# Fitting a minibinder to a basic helix of MazG

The surface covered by the binder was a helical stretch rich in lysine and arginine, with small and hydrophobic residues among the charges. It belonged to the putative catalytic core domain-containing protein of the MazG NTP pyrophosphohydrolase type, from the Terrabacteria group. The binder was a 94-residue minibinder. All structures and binding outcomes here were predicted by computer, and none was measured.

Target sequence: MSQVNKETIYKSAIMTYGEIAQIDVAIEEMSELIQALSKYKRGKEHNVEEEIADVCIMMDQLKLIFDNRKVKKIKRRKIARLGSRLQNDNSAKYIGKKVEKHE

Starting binder: GINRTIRTHFLKLADIFQREGDADDEEMFRTLAGFDDPDFNVDLFVEFLADLDAKNAPELMPVIRQFLADLAQEPGAGDLYARVKPAFDAVEAQ

Computed backbone of the complex, before any changes:
């Protein structure tokens, strides 16, 4: 038997429970991450890493439900845009130069 | 140099996507052409190649092939070439 990979597991979950059910779970997990982040901001005990993991799993399933190739294409464009903005934004560069150039 | 080689070829790719009406990939390549970090540019380019359907990209293939040829001639670009070459070969093998 071939090894089961994550994509196969996610496709099986979608086929077993249905797209709408998995969308509902994704909404629930995102709500739980929102609550965990709020606790973090208030200095309270939180499980942010656990909720991030849950959300990441559900995002991978949503990509299969909708259009993974389109999501990847848009993501690459947005990552390129972020990199360009950081290169042109001198905030990190100015902070580094100010600290290193006390002369 | 390496940044100029990347810029030259990425702008050619952006122009192709502009003519095809693919605003997402046009913007990506035009943005990366102005970004002076060859490792970052190549990381995204390899991801792009992994998703590329060769039968839907006949205009792109000669540009990418020439990019690899030019990269092979650039001093210090051996690592970048070694990362791009297998990804492109997989596209050509489709």
């Amino acid at each position: 038997m071939s090894q089961v990979n994550k994509e196969t597991i996610y496709k099986s979950a979608i086929m077993t429970y249905g797209e709408i059910a998995q969308i509902d779970v994704a909404i629930e997990e995102m709500s739980e991450l929102i609550q965990a982040l709020s606790k973090y901001k208030r200095g309270k005990e939180h499980n942010v890493e656990e909720e991030i993991a849950d959300v990441c799993i559900m995002m991978d399933q949503l990509k299969l439900i909708f259009d993974n190739r389109k999501v990847k294409k848009i993501k690459r464009r947005k990552i390129a845009r972020l990199g360009s903005r950081l290169q042109n934004d001198n905030s990190a560069k100015y902070i580094g130069k100010k600290v290193e150039k006390h002369e | 140099g390496i940044n100029r080689t990347i810029r030259t070829h990425f702008l050619k790719l952006a122009d192709i996507f502009q003519r095809e009406g693919d605003a997402d990939d046009e913007e990506m390549f035009r943005t990366l052409a102005g970004f002076d970090d060859p490792d970052f540019n190549v990381d995204l380019f390899v991801e792009f190649l992994a998703d590329l359907d060769a039968k839907n990209a006949p205009e792109l293939m000669p540009v990418i092939r020439q990019f690899l040829a030019d990269l092979a001639q650039e001093p210090g670009a051996g690592d970048l070439y070694a990362r791009v070459k297998p990804a492109f070969d997989a596209v050509e093998a489709q």

Each candidate was made from the template, meaning the best design up to that point, and compared with it. Mutations were always in the binder. Below, residues numbered 69 to 87 belong to the target, and those with lower numbers to the binder.

## The acidic side chains and their neighbors

The first candidate combined D24E, M28E, D51E and D53E. In helix 2, D24 lay against K73 and formed a salt bridge with R77, while M28 rested on R76 and R77. D51 in helix 3 paired with K72 and R76, and the loop residue D53 grazed R69. The predicted hold on the target loosened greatly, and no reliable pose emerged. Extra negative charge was evidently not enough, perhaps because the longer acids were misplaced or methionine's packing was missed.

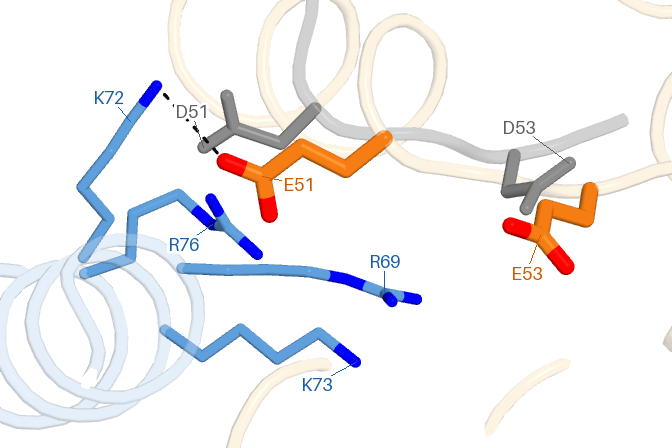
Binder mutations D51E and D53E near target R69, K72, K73 and R76, with old side chains gray, new ones orange and target residues blue. Throughout, dashed lines are the polar contacts of just the one model drawn; the discussion ignores those that don't recur across predictions.

Next came E27D, M28F, F35E and D53S. E27 paired with R77 and R81, M28 lay on R76 and R77, the loop's F35 covered G83, S84 and Q87, and D53 brushed R69. This set roughly matched the template in predicted binding and was not kept. D27 retained its salt bridge only to R81, F28 extended to A80, E35 hydrogen-bonded to S84, and S53 had no lasting contact. D25 gained R76, while D36 lost Q87 and F40 lost I79, so gains and losses may have cancelled.

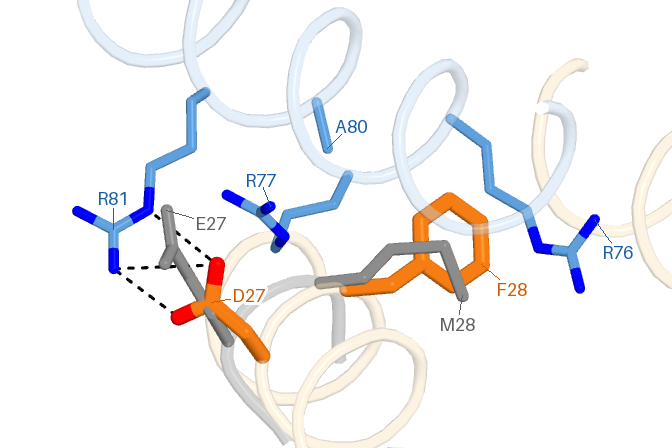
M28F and E27D near target R76, R77, A80 and R81.

L32A and F48Y changed a helix 2 leucine that sat on A80 and a helix 3 phenylalanine that skimmed R76. Their predicted effect on binding was unfavorable. A32 scarcely reached A80, and Y48 remained marginal, although L44 picked up R76. A target alanine protrudes very little, so the binder probably needed leucine's length to meet it.

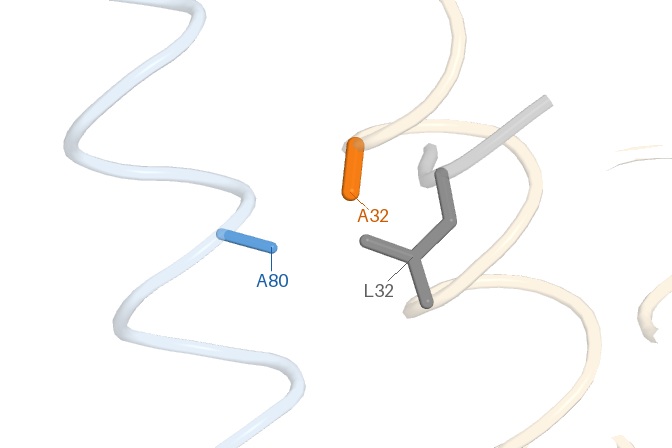
L32A beside target A80.

D25G and F48Q replaced a helix 2 aspartate that leaned on K73 and paired with its charge, along with the same peripheral phenylalanine. Benchmarked against the template, this variant ranked far lower for predicted binding. It had no dependable pose. Glycine removes the charge and tends to destabilize helices, though F48Q may also have contributed.

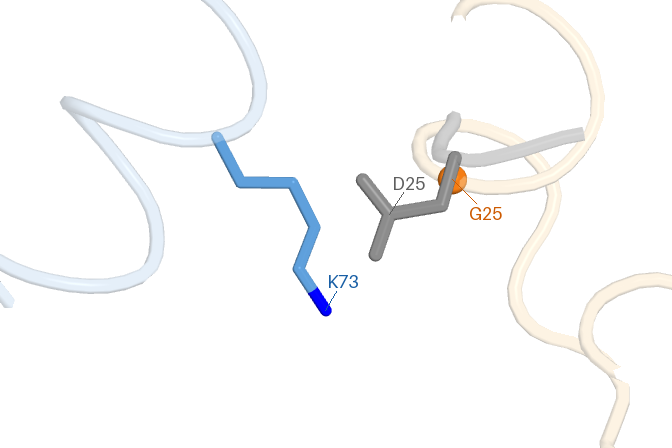
D25G beside target K73.

## The loop at Q87 and the adjoining helices

F35N and D36L altered the loop following helix 2, where F35 covered G83, S84 and Q87 and D36 made a backbone hydrogen bond to Q87. The mutant was expected to bind more avidly, and it became the template. N35 only brushed S84 and Q87, while L36 kept the backbone bond. These contacts did not explain the gain, but they suggested that the aromatic ring was dispensable.

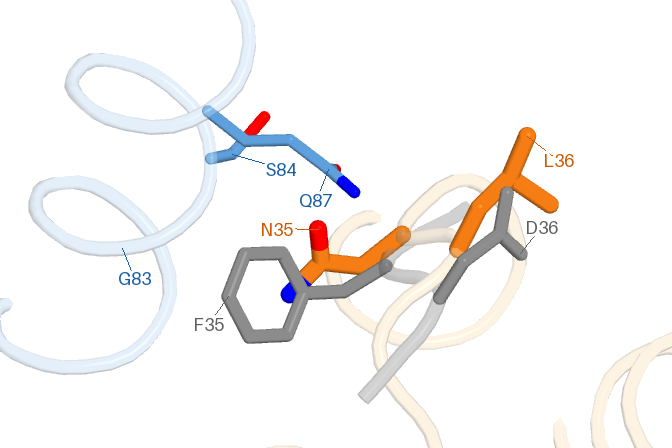
F35N and D36L near target G83, S84 and Q87.

M28D, L32W, N35T and D51E followed. M28 rested on R76 and R77, L32 on A80, and N35 lightly on S84 and Q87. D51 paired with K72 and R76 and now also made a backbone hydrogen bond with R69. The modelled grip weakened sharply, leaving no trustworthy pose. As in the first candidate, an acid at 28 accompanied glutamate at 51, so either was suspect, as was the bulky tryptophan.

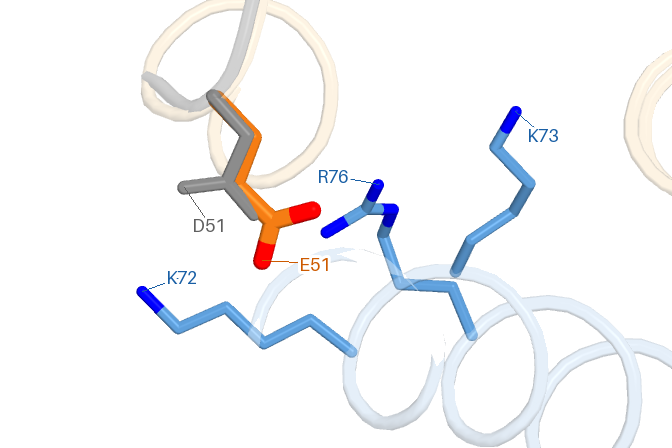
D51E near target K72, K73 and R76, with the variant laid onto the earlier design's pose.

F40H and L44K changed helix 3, where both original residues lay on I79 and A80, and F40 also on G83. The pair fell far short of the template in the prediction, and the binder could not be placed with confidence. Polar groups probably suited this nonpolar patch poorly, and lysine added positive charge near an already basic helix.

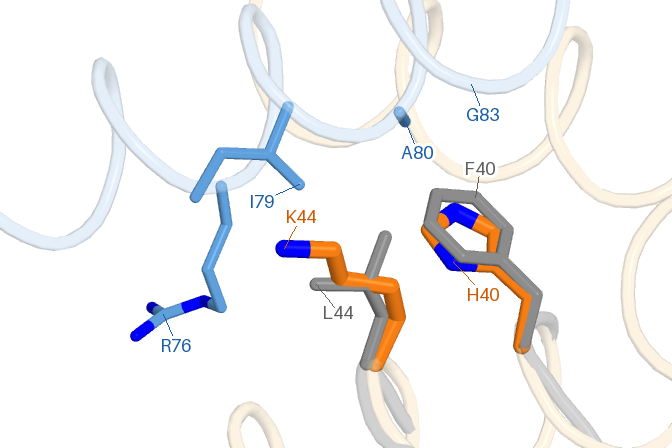
F40H and L44K near target R76, I79, A80 and G83, overlaid on the earlier design's pose.

D24K and E27D replaced the acids that paired with R77, of which D24 also touched K73 and E27 also bridged to R81. The computed effect on binding was strongly unfavorable. K24 merely lay against R77, and D27 kept only R81. D25 took up R77 but stopped packing against K73, D22 lost its salt bridge to K73, and T31 left A80. Since E27D had appeared in a neutral set, repulsion of the new lysine was the likelier cause.

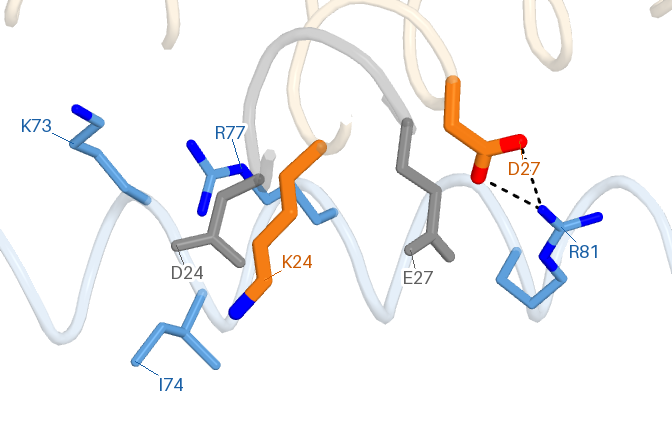
D24K and E27D near target K73, I74, R77 and R81.

N35D and L44V changed the asparagine that skimmed S84 and Q87 and the leucine on I79 and A80. This variant ranked below the template for predicted binding. D35 gained packing and a hydrogen bond at S84, but V44 only grazed R76 and I79. The shorter valine probably gave up more than the loop gained.

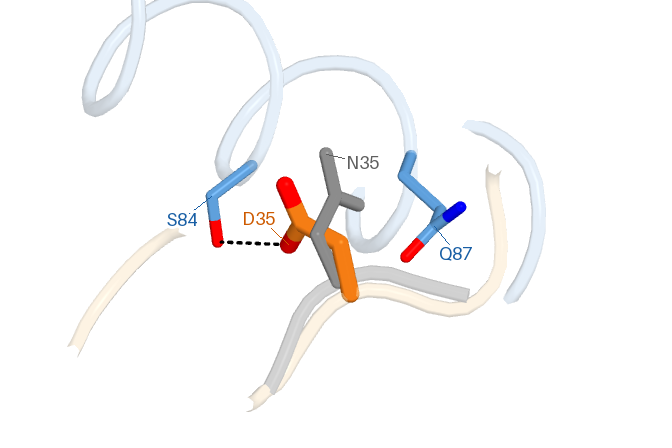
N35D near target S84 and Q87.

L44I and D51R altered that leucine again, together with the aspartate engaging R69, K72 and R76. The mutant was predicted to bind far less avidly. I44, like valine, made only glancing contact with R76 and I79, suggesting that branching next to the backbone fitted poorly here. R51 brought a positive charge close to R76, presumably turning attraction into repulsion.

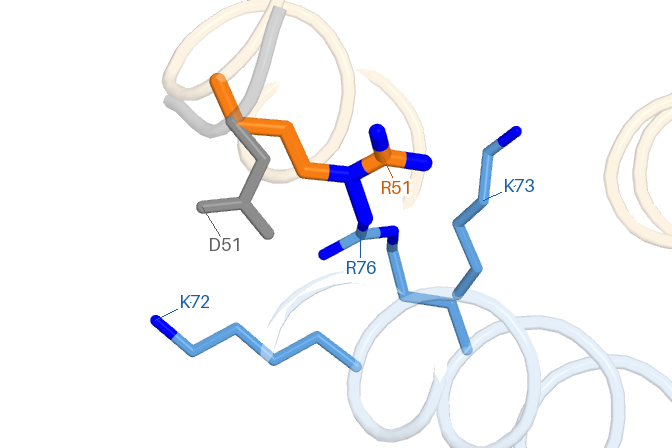
D51R near target K72, K73 and R76.

## Helix 2 along the lysines and arginines

With D25W and N35Y, aromatic rings replaced the aspartate paired with K73 and the asparagine at the edge of S84 and Q87. The predicted hold loosened drastically, and no convincing complex formed. Position 35 had accommodated phenylalanine in the starting design, which pointed more toward the loss of D25.

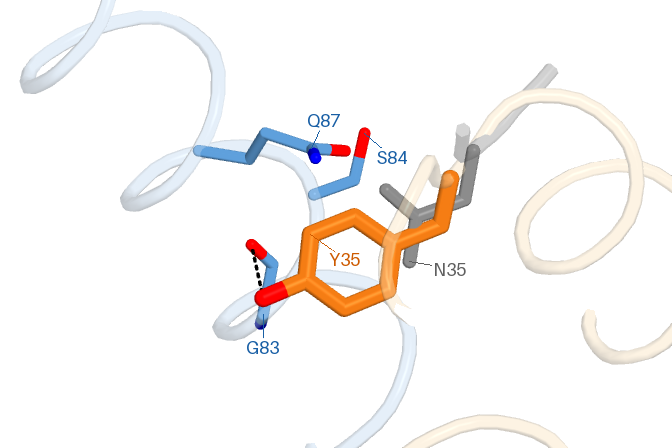
N35Y near target G83, S84 and Q87.

Another candidate carried D25Y, M28H, T31Q and D37P. D25 paired with K73, M28 lay on R76 and R77, T31 met A80, and the loop's D37 brushed Q87. The set greatly underperformed the template in modelled binding and gave no reliable pose. The salt-bridging acid was again absent, but polar replacements in the helix or a stiffened loop could also have mattered.

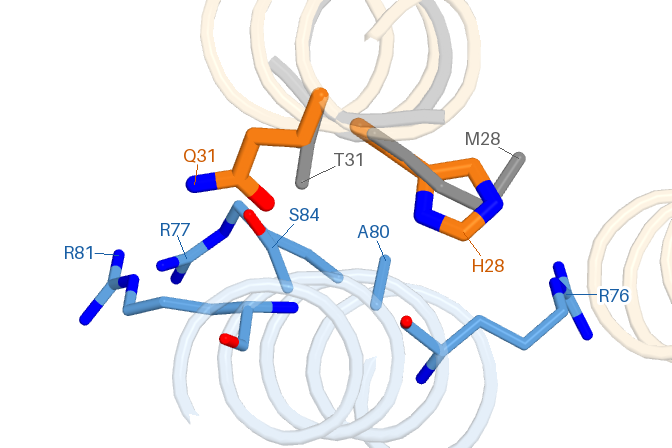
M28H and T31Q near target R76, R77, A80, R81 and S84, overlaid on the earlier design's pose.

D22N, D25V, E27L and D51L neutralized much of the acidic face. D22, in the loop before helix 2, and D25 paired with K73, E27 with R77 and R81, and D51 with K72 and R76. The predicted effect was severely unfavorable, with no settled binding position. Neutral side chains can pack along lysine and arginine, but they cannot form the salt bridges that probably oriented the binder.

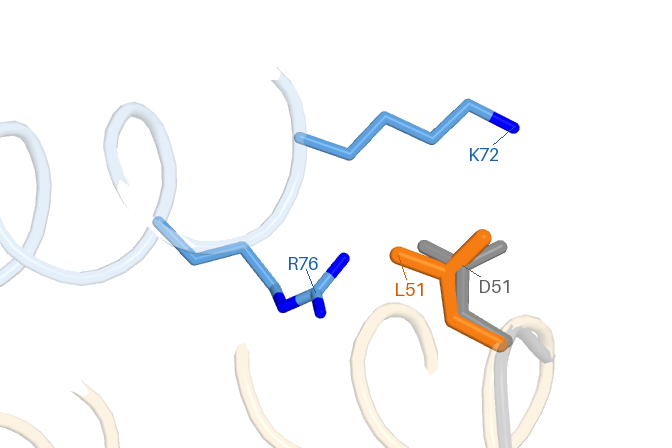
D51L near target K72 and R76, overlaid on the earlier design's pose.

D25N, E27A, N35G and F48I changed the acid at K73, the acid at R77 and R81, and the light contacts from N35 to S84 and Q87 and from F48 to R76. Against the template, the variant ranked much lower for computed binding. Its placement was uncertain. Asparagine preserves aspartate's size without its charge, so charge may have mattered at 25, although the other mutations clouded that reading.

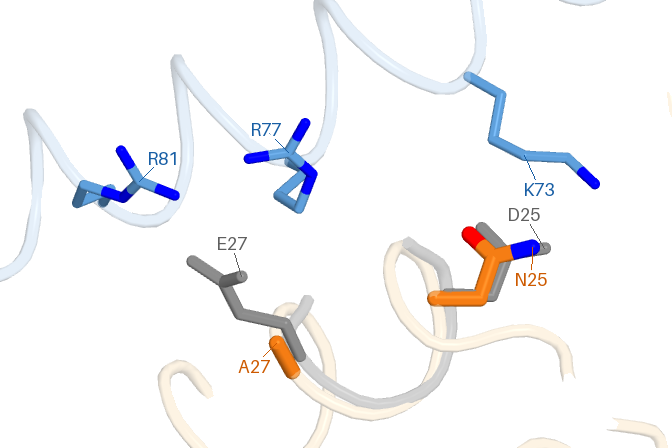
E27A and D25N near target K73, R77 and R81, overlaid on the earlier design's pose.

D22P, E27K, F40L and L44I spanned both kinds of contact: D22 paired with K73, E27 with R77 and R81, and F40 and L44 covered I79 and A80, with F40 reaching G83. The mutant was expected to bind much more weakly. No credible pose was found. A lysine facing arginines and a reshaped hydrophobic patch were both plausible causes.

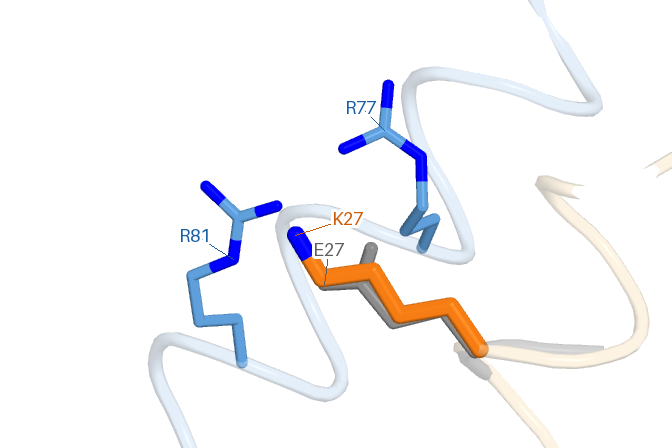
E27K near target R77 and R81, overlaid on the earlier design's pose.

D25W returned with E47P, replacing the partner of K73 and a helix 3 glutamate that just reached R76. The modelled hold slackened greatly, again without a dependable pose. Beyond the missing acid, proline may have disrupted helix 3, since it cannot donate a backbone hydrogen bond.

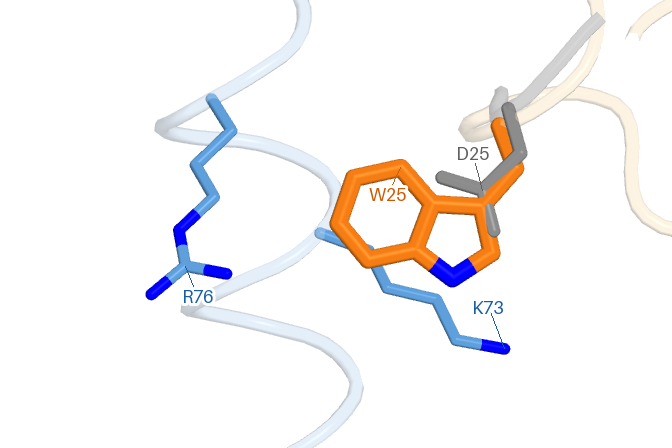
D25W near target K73 and R76.

## The faces around A80 and S84

M28I, T31Y, L36Q and E47Y changed the methionine on R76 and R77, the threonine on A80, the leucine whose backbone bonded to Q87, and the glutamate bordering R76. This set fell well behind the template in predicted binding, by a wide margin, and could not be positioned reliably. Tyrosine may have crowded the close approach to A80, but no single mutation could be blamed.

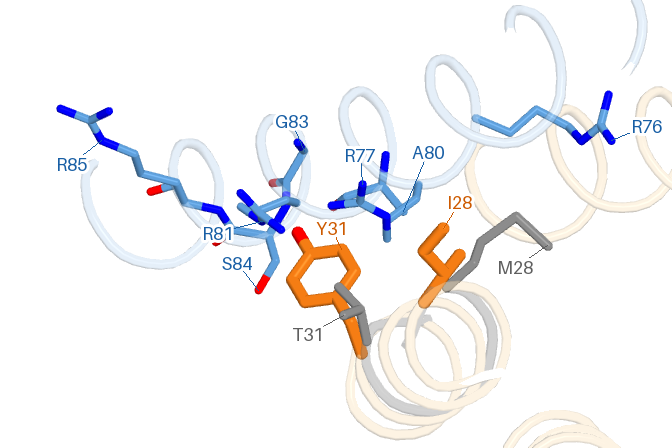
T31Y and M28I near target R76, R77, A80, R81, G83, S84 and R85, overlaid on the earlier design's pose.

F17L, D24N, T31I and N41A came next. D24 touched K73 and paired with R77, and T31 met A80, whereas F17 in helix 1 and N41 in helix 3 had no persistent target contact. The predicted effect was favorable, and this candidate became the template. N24 lay against K73 and I74 and hydrogen-bonded to R77, while I31 covered both A80 and R81. D25 added a salt bridge to R76, L36 settled onto S84, and N35 took over its backbone bond to Q87. L17 and A41 stayed out of contact. Broader packing probably helped, though no mutation was tested alone.

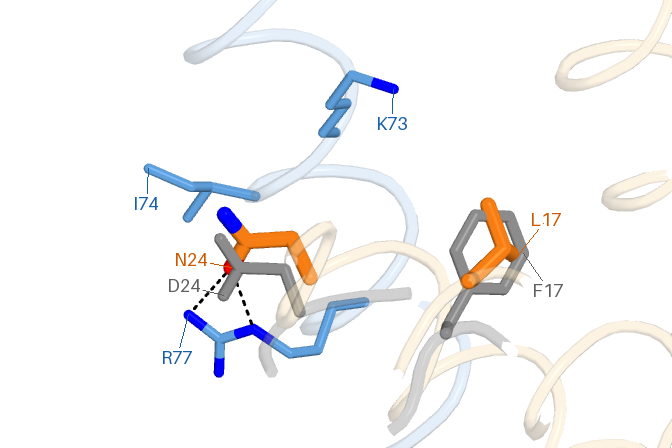
D24N and F17L, shown with target K73, I74 and R77.

L36D and F48I replaced the leucine now resting on S84 and Q87 and the phenylalanine at the margin of R76. Benchmarked against the new template, the variant ranked far lower for predicted binding. D36 made a backbone hydrogen bond to Q87 and I48 rested on R76, but leucine's packing vanished, as did the backbone bonds from N35 and D37 to Q87. Leucine may have seated the loop, or F48 may have supported the binder's fold.

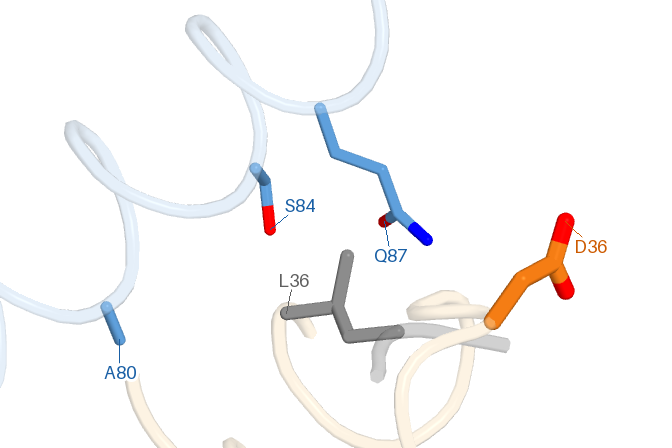
L36D near target A80, S84 and Q87.

## What the target's helix favored

The best design carried F35N and D36L together with F17L, D24N, T31I and N41A. It ranked far above the start in predicted binding, and its interface was modelled with confidence.

Final binder: GINRTIRTHFLKLADILQREGDANDEEMFRILAGNLDPDFAVDLFVEFLADLDAKNAPELMPVIRQFLADLAQEPGAGDLYARVKPAFDAVEAQ

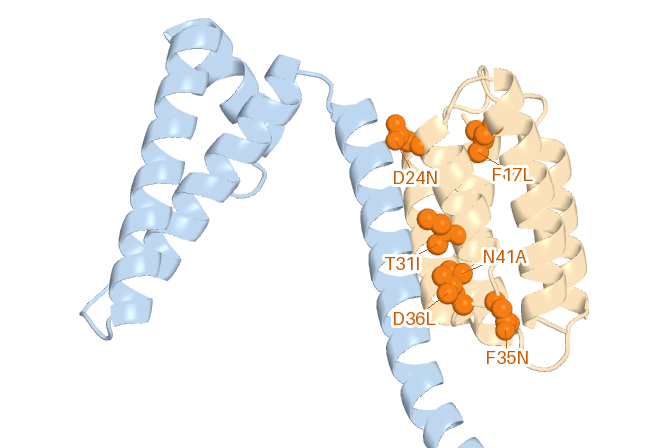
The final complex, with the target pale blue, the binder pale orange and side chains that differ from the start as orange spheres.

The predictions favored acids facing the target's positive charges: binder D22 at K73, D25 at K73 and R76, E27 at R81, and D51 at K72 and R76. Every candidate that replaced D25 or D51 fared far worse, even with glutamate at 51, although other mutations always accompanied them. Position 24 accepted a neutral, hydrogen-bonding asparagine.

Along the middle of the helix, they favored hydrophobic side chains with sufficient reach: M28 on R76 and R77, I31 and L32 on A80, and F40 and L44 on I79 and A80. At the far end, they favored L36 against S84 and Q87, flanked by backbone hydrogen bonds from N35 and D37.

The changes to avoid, on these predictions, were positive charges at 24, 27, 44 or 51, acids at 28, alanine at 32, valine or isoleucine at 44, and wholesale removal of the acids facing the target.